Q: What are we starting from?
Target, large ribosomal subunit protein mL49 from Cypriniformes, possibly one domain of it: MNYIVTPPSLPYMIRRSRMHNVPVYSDIKHGNQHSTLLRKVEGDIWALNKDVKEFLLGLLGKEPPTQVNEVTGTIRIKGQFDKELKDWLLKKGF
Starting nanobody: DVQLVESGGGSVQAGGSLRLSCAASGRDFFIVSMAWFRQAPGKEREFVVAIEIVTRSTSYADSVKGRFTISVDNAKDTVYLQMNSLKPEDTAVYYCAALILLVRTGGKKKYWGLGTQVTVSS

Modelled complex:
Amino acid sequence: MNYIVTPPSLPYMIRRSRMHNVPVYSDIKHGNQHSTLLRKVEGDIWALNKDVKEFLLGLLGKEPPTQVNEVTGTIRIKGQFDKELKDWLLKKGF
Amino acid sequence: DVQLVESGGGSVQAGGSLRLSCAASGRDFFIVSMAWFRQAPGKEREFVVAIEIVTRSTSYADSVKGRFTISVDNAKDTVYLQMNSLKPEDTAVYYCAALILLVRTGGKKKYWGLGTQVTVSS
Repeated sequence: MNYIVTPPSLPYMIRRSRMHNVPVYSDIKHGNQHSTLLRKVEGDIWALNKDVKEFLLGLLGKEPPTQVNEVTGTIRIKGQFDKELKDWLLKKGF
Repeated sequence: DVQLVESGGGSVQAGGSLRLSCAASGRDFFIVSMAWFRQAPGKEREFVVAIEIVTRSTSYADSVKGRFTISVDNAKDTVYLQMNSLKPEDTAVYYCAALILLVRTGGKKKYWGLGTQVTVSS
């Protein structure tokens, strides 16, 4: 059985960090405001944002708020979903 | 596709304990929710407990509250049912059910296990 997966055919790409990790991070602002940060997004970041919201809607039953920064290539998601989003990105082939 | 496998069933005397497991296996899925149902001979299948995996929100049938506890091991895609203070009326086939989000299609689908027998003797 062949376990090698072809790269995803999507309008965006997420580059691994220099340590070869999926660049998804947990963040806390003002001591208690958890968020999840996706970094190093290339291509259509709004398509990724849409796919992230659809995934989380399916998993949680509601869409968490997100903020897109097109300049830095980042998406910030309200809430702590770093584990779920890393696993989801890996399963998509990133 | 996804398969659910229950384990941990068996025979025990009243007042005893059992721990059931439900393991999900397959490719590229997330468990949205998981539930246990049971069916005694000659009776309709009844709800026992459900859990929403990410939020850990739980719902128990009144008949098992305080005696049964559901827990999750996400690393193993496995849900456990700790059954304490067992009574003869808990005798049934216990079925695991899961609502699964399939990554490739984006769809949600319900899956059922084949069941595991629990027998509680007085």

A: The structures and binding changes here all come from computation, not measurement. Numbering runs sequentially along each chain, without an antibody scheme, and every swap is in the nanobody.

The nanobody sits on a mostly helical surface. Its CDR1 residue Phe30 lies against target Phe55, Asp87, Trp88 and Lys91, while Val54 in CDR2 meets target Leu59 and Leu60. In CDR3, Leu101 covers target Phe55 and Gly58, Val103 touches target Lys91, and Lys108 hydrogen-bonds to the target backbone at Gly58.

Q: Tell me whether tryptophan in place of Val54 affects binding.

A: It seems to: predicted binding weakens. Valine rested on target Leu59 and Leu60, whereas the variant has no reliable placement. The bulky ring may be hard to accommodate in this design. The starting sequence remains the current lead.

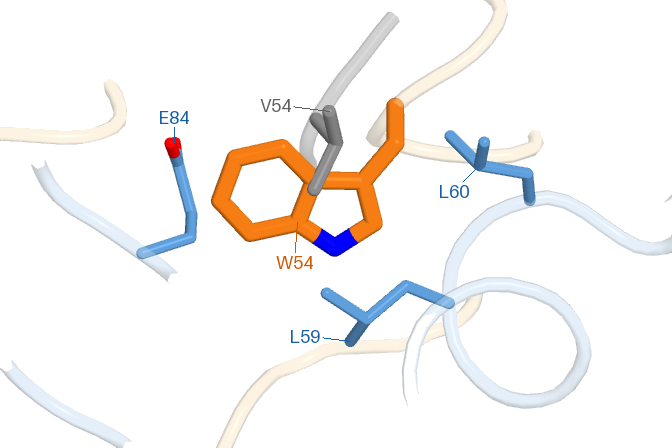
Tryptophan in place of Val54 near target Leu59, Leu60 and Glu84, with the old side chain gray, the new orange and target residues blue. Dashes in these pictures mark polar contacts in a single prediction; the discussion ignores those that don't recur across predictions.

Q: Does a variant with methionine in place of Phe30, isoleucine in place of Val32, tyrosine in place of Arg104 and histidine in place of Gly106 outperform the current lead?

A: Yes, it is predicted to bind better, and all four carry forward. Met30 keeps phenylalanine's partners, and Ile32 rests on target Leu59, which valine only grazed. Two previously idle CDR3 positions engage: Tyr104 lies against target Pro8 and Lys92, hydrogen-bonding to the latter's backbone, and His106 meets target Asp51, Glu54 and Phe55, hydrogen-bonding to Glu54. The backbones of nanobody Phe29 and Val103 also gain hydrogen bonds to target Lys91 and Trp88, respectively. The broader interface probably helps, though no swap can be credited alone.

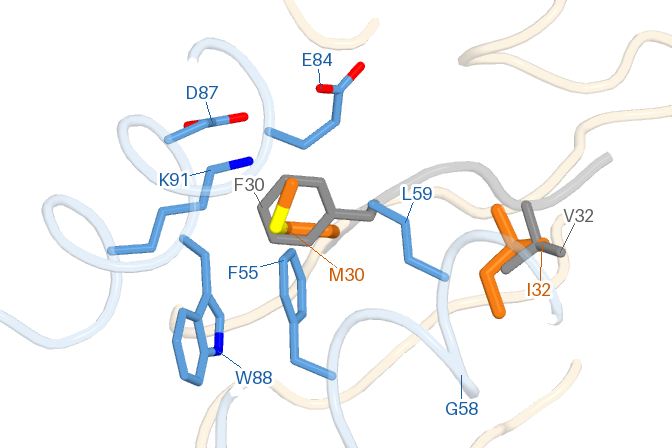
Methionine in place of Phe30 and isoleucine in place of Val32, near target Phe55, Leu59 and Trp88.

Q: Can you tell me whether glutamine in place of Glu52, valine in place of Ile100, isoleucine in place of Leu101 and phenylalanine in place of His106 damage the interface?

A: Yes, predicted binding suffers badly, with no dependable pose, so the lead stays. Glu52 and Ile100 had no consistent target contact, but Leu101 covered target Phe55, Gly58 and Leu59. Phenylalanine also cannot supply histidine's hydrogen bond to target Glu54, one possible cause among several.

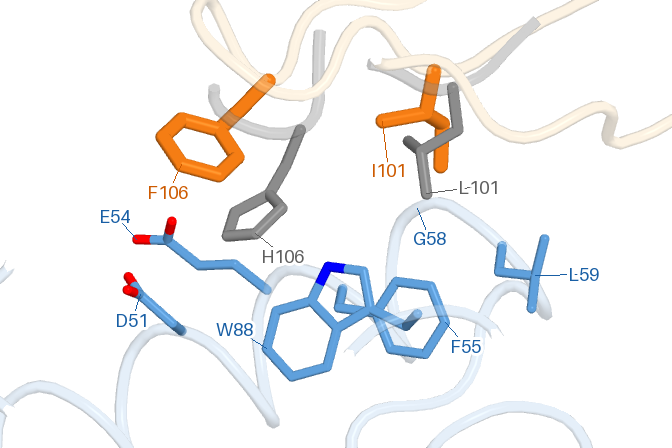
Phenylalanine in place of His106 and isoleucine in place of Leu101, overlaid on the earlier pose near target Glu54, Phe55 and Gly58.

Q: What is the expected outcome of tryptophan in place of Val54 in the current lead?

A: Likely much improved, and this becomes the lead. Tryptophan keeps valine's contacts here, target Leu59, Leu60 and Glu84, and extends to Lys83 and Asp87. Its broad ring plausibly covers both the leucines and the carbon portions of the charged side chains. The same swap hurt in round one, so its value apparently depends on the other loops.

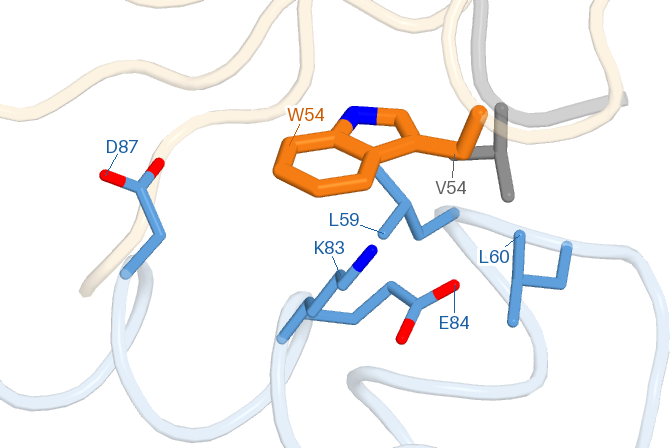
Tryptophan in place of Val54, near target Leu59, Leu60, Lys83, Glu84 and Asp87.

Q: How would isoleucine in place of Leu101 change the interaction?

A: It is predicted to weaken it greatly, and is not kept. Leucine lay across target Phe55, Gly58 and Leu59; the variant finds no convincing pose. Isoleucine is equally hydrophobic but branches nearer the backbone, which may not suit this version of the loop.

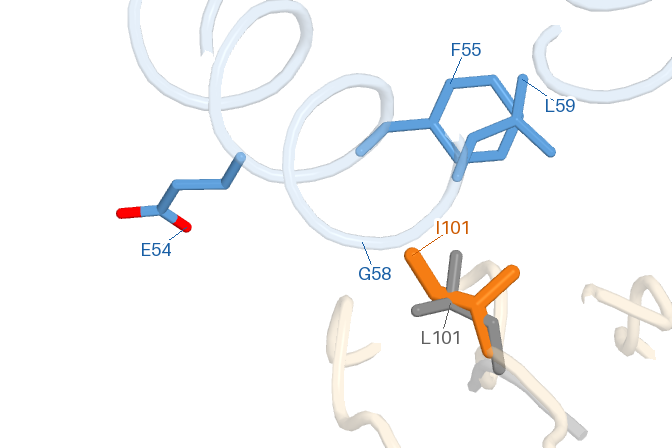
Isoleucine in place of Leu101, near target Glu54, Phe55, Gly58 and Leu59.

Q: Tell me whether isoleucine in place of Leu101, aspartate in place of Leu102 and alanine in place of Gly107 together affect binding.

A: They seem to: predicted binding improves, and this is the new lead. Ile101 keeps target Phe55 and Gly58 but loses Leu59, and positions 102 and 107 make no lasting target contact before or after. The contacts don't explain the gain. Since isoleucine alone hurt, one or both companions may adjust CDR3's shape to accommodate it.

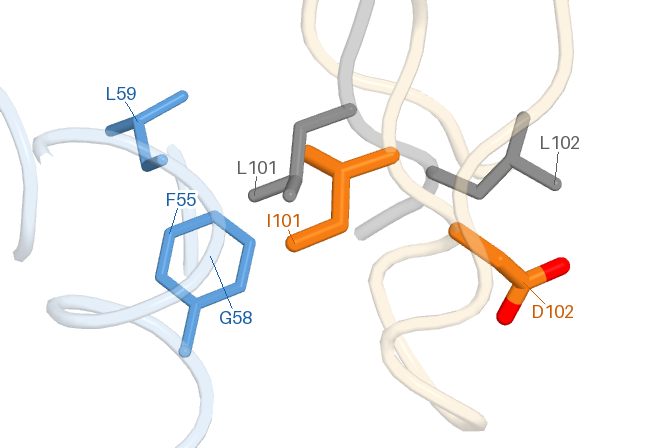
Isoleucine in place of Leu101 and aspartate in place of Leu102, with target Phe55, Gly58 and Leu59.

Q: Does a variant with leucine in place of Phe29, phenylalanine in place of Ile32 and leucine in place of Tyr104 outperform the current lead?

A: No, it is predicted to fall far short, without a settled pose. Phe29 bonded to target Lys91 through its backbone, which leucine could also do. But phenylalanine might crowd target Leu59, and Leu104 lacks the ring and hydroxyl that tyrosine presented to target Pro8 and Lys92. The lead stands.

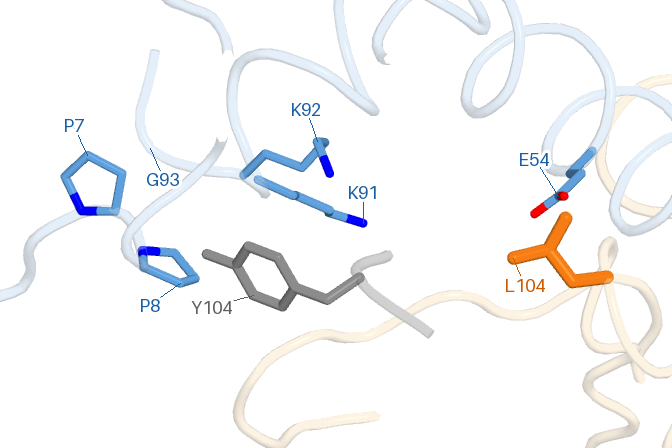
Leucine in place of Tyr104, overlaid on the earlier pose near target Pro8 and Lys92.

Q: Would isoleucine in place of Met30, valine in place of Trp54, leucine in place of Ile101 and phenylalanine in place of His106 damage the interface?

A: Yes, binding is expected to suffer heavily, so none is kept. Ile30 loses target Leu59 and Trp88, Val54 loses target Lys83 and Asp87, and Leu101 simply matches isoleucine's contacts. Phe106 gains target Trp88 but gives up the hydrogen bond to Glu54. Nanobody Ile32 also leaves target Leu59. These losses probably add up.

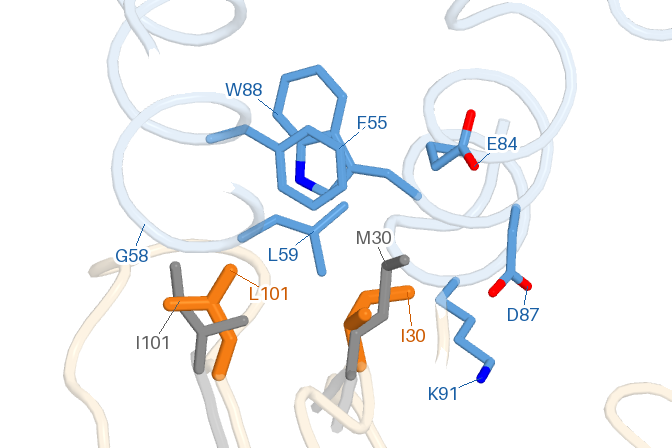
Isoleucine in place of Met30 and leucine in place of Ile101, near target Phe55, Gly58 and Trp88.

Q: Give the expected outcome of glutamate in place of Tyr104.

A: Likely much impaired, leaving the lead unchanged. The variant has no trustworthy pose. Glutamate might seem a match for target Lys92, but tyrosine was packing against that residue and Pro8 and bonding to the backbone. A negative charge apparently cannot substitute.

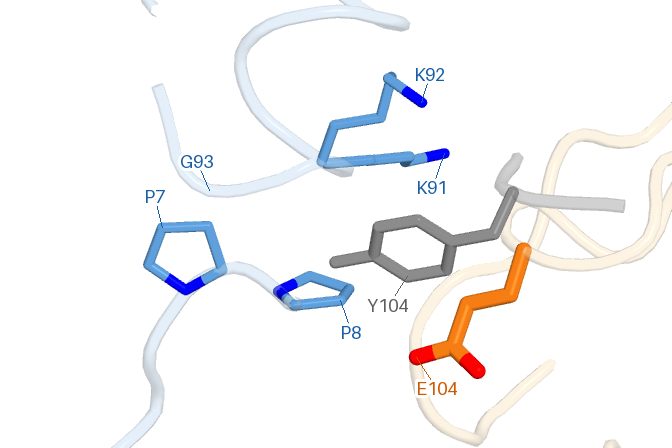
Glutamate in place of Tyr104, overlaid on the earlier pose near target Pro8, Lys91 and Lys92.

Q: How would serine in place of Arg27, histidine in place of Ile32, arginine in place of Tyr104 and glutamate in place of Lys108 change the interaction?

A: They would weaken predicted binding sharply, with no clear placement, and are dropped. Arg27 only brushed target Val5. The others make the contact with target Leu59 more polar, remove the ring beside target Pro8, and take away the amine that can donate a hydrogen bond to target Gly58's backbone. Their shares cannot be separated.

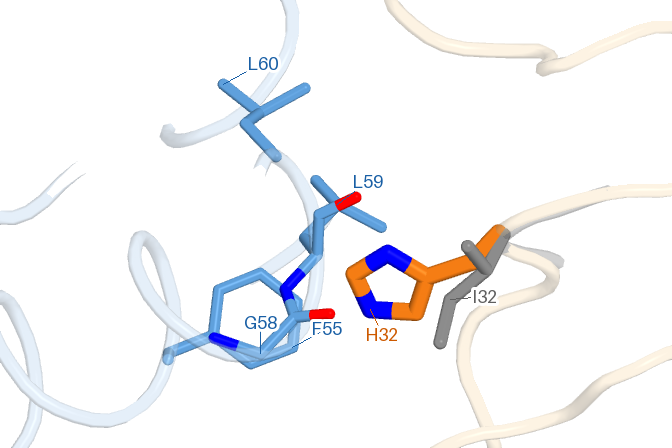
Histidine in place of Ile32, overlaid on the earlier pose near target Phe55, Gly58, Leu59 and Leu60.

Q: Tell me whether glycine in place of Ile32, phenylalanine in place of Tyr104 and arginine in place of His106 affect binding.

A: They seem to: modelled binding weakens greatly and the pose becomes uncertain, so the lead holds. Glycine offers target Leu59 no side chain, phenylalanine lacks a hydroxyl for target Lys92's backbone, and arginine may fit poorly where histidine met target Asp51, Glu54 and Phe55, despite its complementary charge. Any could contribute.

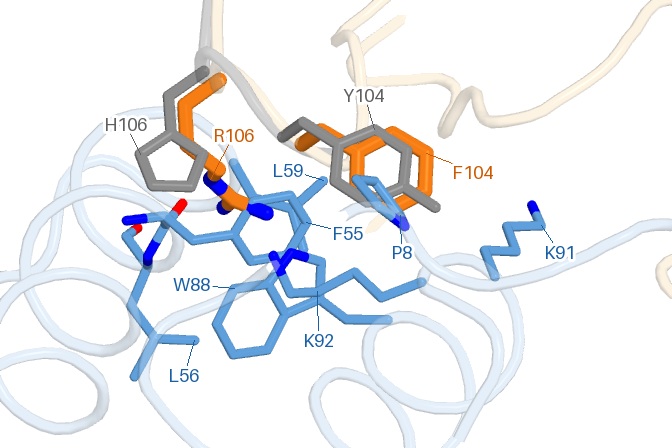
Phenylalanine in place of Tyr104 and arginine in place of His106, overlaid on the earlier pose near target Pro8, Phe55, Trp88 and Lys92.

Q: Does a variant with phenylalanine in place of Met30, valine in place of Trp54, threonine in place of Ile100 and phenylalanine in place of His106 outperform the current lead?

A: No, it underperforms by a wide predicted margin and is set aside. Phe30 gains target Glu84 but loses Trp88 and Lys91, and Val54 keeps only target Leu59 and Glu84. Position 100 still makes no regular contact, while Phe106 again trades the hydrogen bond to target Glu54 for contact with Trp88. Nanobody Ile32 loses target Leu59. A new salt bridge from nanobody Asp77 to target Lys91 apparently cannot compensate.

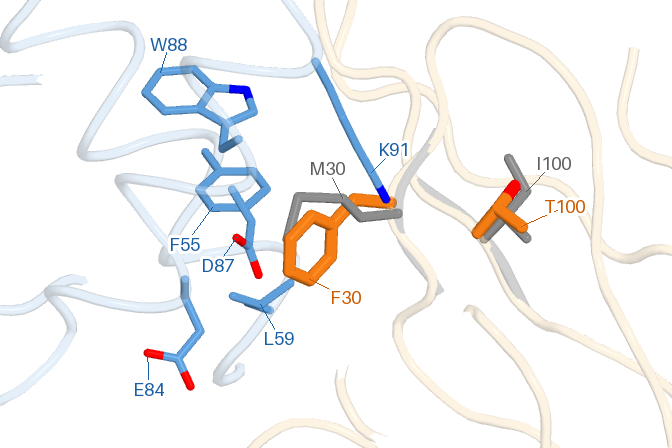
Phenylalanine in place of Met30 and threonine in place of Ile100, with target Phe55, Glu84, Trp88 and Lys91.

Q: Would serine in place of Tyr104 damage the interface?

A: Yes, predicted binding suffers severely, with no firm pose, and tyrosine stays. Serine has a hydroxyl too, but is probably too short to span target Pro8 and Lys92 as tyrosine did.

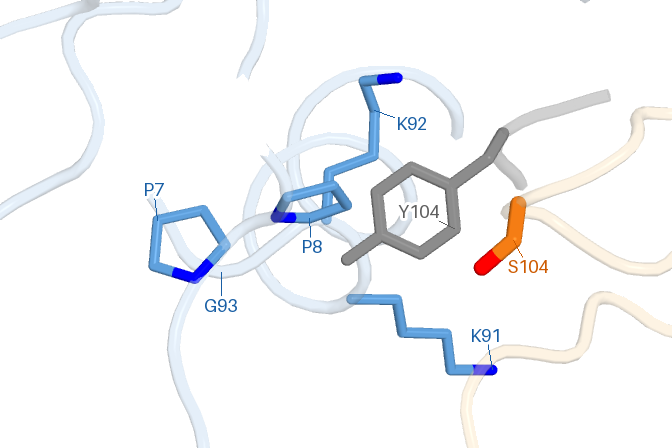
Serine in place of Tyr104, overlaid on the earlier pose near target Pro8 and Lys92.

Q: What outcome is expected from threonine in place of Asp28?

A: Likely much worse binding, so aspartate stays. The variant cannot be placed reliably, although Asp28 only skimmed target Lys91. That contact hardly explains the drop; aspartate might shape CDR1 or attract the lysine's charge.

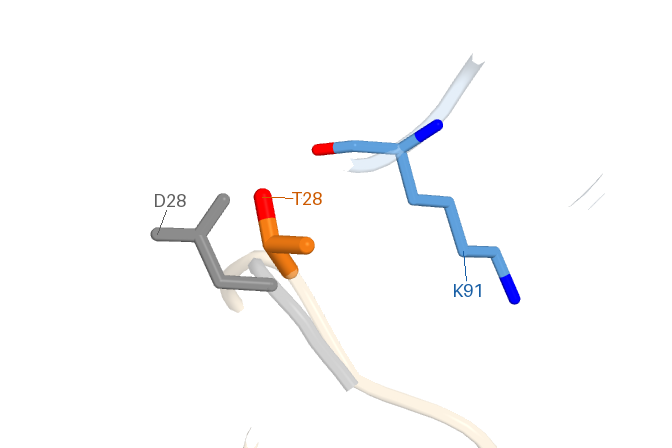
Threonine in place of Asp28, overlaid on the earlier pose near target Lys91.

Q: How would histidine in place of Met30 change the interaction?

A: It is expected to weaken it greatly, with no credible pose, and the lead is unchanged. Methionine nestled among target Phe55, Leu59, Asp87, Trp88 and Lys91. A polar ring probably suits that largely hydrophobic spot poorly.

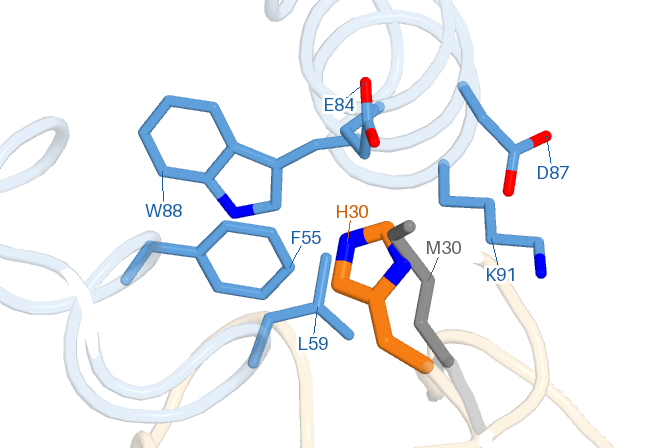
Histidine in place of Met30, overlaid on the earlier pose near target Phe55, Leu59 and Trp88.

Q: Tell me whether serine in place of Asp28, proline in place of Met30 and aspartate in place of Ile32 affect binding.

A: They seem to: predicted binding falls steeply, the placement is unresolved, and none carries forward. Serine removes the charge near target Lys91, proline constrains CDR1 and lacks methionine's reach toward target Trp88, and aspartate brings charge to target Leu59. Each is a plausible cost.

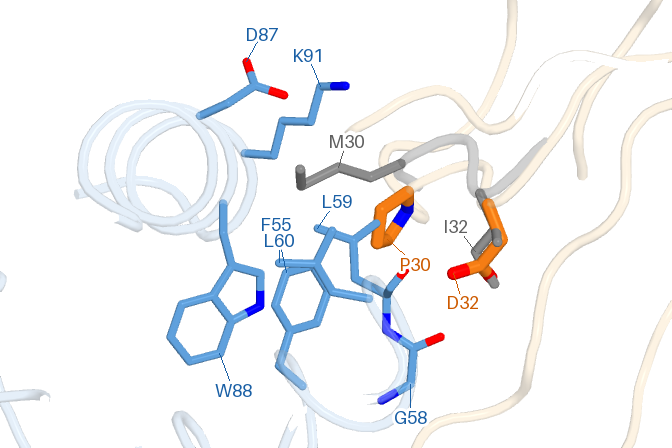
Proline in place of Met30 and aspartate in place of Ile32, overlaid on the earlier pose near target Phe55, Leu59 and Trp88.

Q: Does a variant with arginine in place of Met30, valine in place of Ile31 and tyrosine in place of His106 outperform the current lead?

A: No, it is predicted to do far worse and yields no dependable pose. Ile31 had only marginal contact with target Leu59. Arginine would put charge beside target Phe55 and Trp88, and tyrosine may be too long to reproduce histidine's bond to target Glu54, though neither is tested alone.

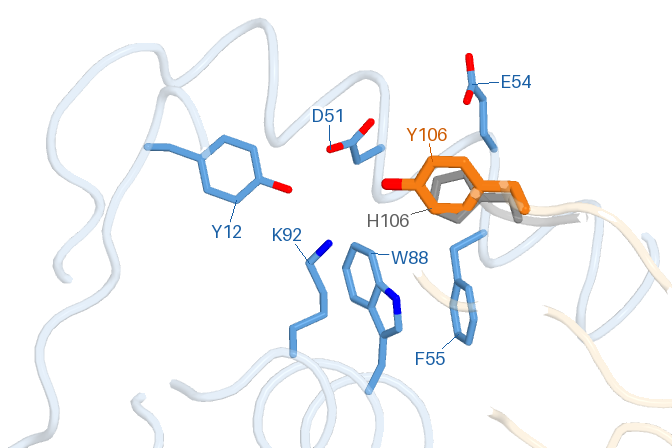
Tyrosine in place of His106, overlaid on the earlier pose near target Asp51, Glu54, Phe55 and Trp88.

Q: Which design is best overall?

A: The round six design, which combines the swaps of rounds two, four and six. It has a confidently modelled interface and is predicted to bind far better than the start.
Final nanobody: DVQLVESGGGSVQAGGSLRLSCAASGRDFMIISMAWFRQAPGKEREFVVAIEIWTRSTSYADSVKGRFTISVDNAKDTVYLQMNSLKPEDTAVYYCAALIIDVYTHAKKKYWGLGTQVTVSS

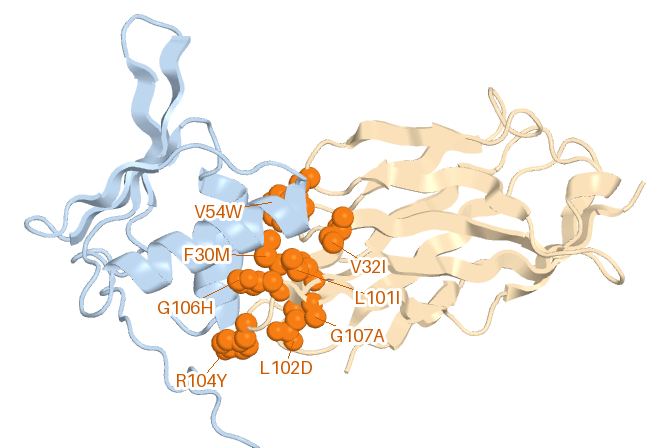
The final complex, with the target pale blue, the nanobody pale orange and side chains that differ from the start as orange spheres.

Q: What does this target want from a binder?

A: The predictions favor hydrophobic coverage of target Phe55, Gly58, Leu59 and Trp88, here from flexible Met30 and aliphatic Ile32 and Ile101. Around that core, they favor tryptophan at nanobody position 54, reaching target Lys83 and Asp87; tyrosine at 104, against target Pro8 and Lys92; and histidine at 106, hydrogen-bonding to target Glu54. Nanobody Phe29 and Val103 add hydrogen bonds through their backbones, and Lys108 bonds to the target backbone at Gly58.

They disfavor histidine at 30, glutamate or serine at 104, and threonine at 28. Charges at 30 or 32 and replacements for His106 also look unfavorable, though only combinations test them. Context matters too: Trp54 is favored only after the round two swaps, and Ile101 only alongside Asp102 and Ala107.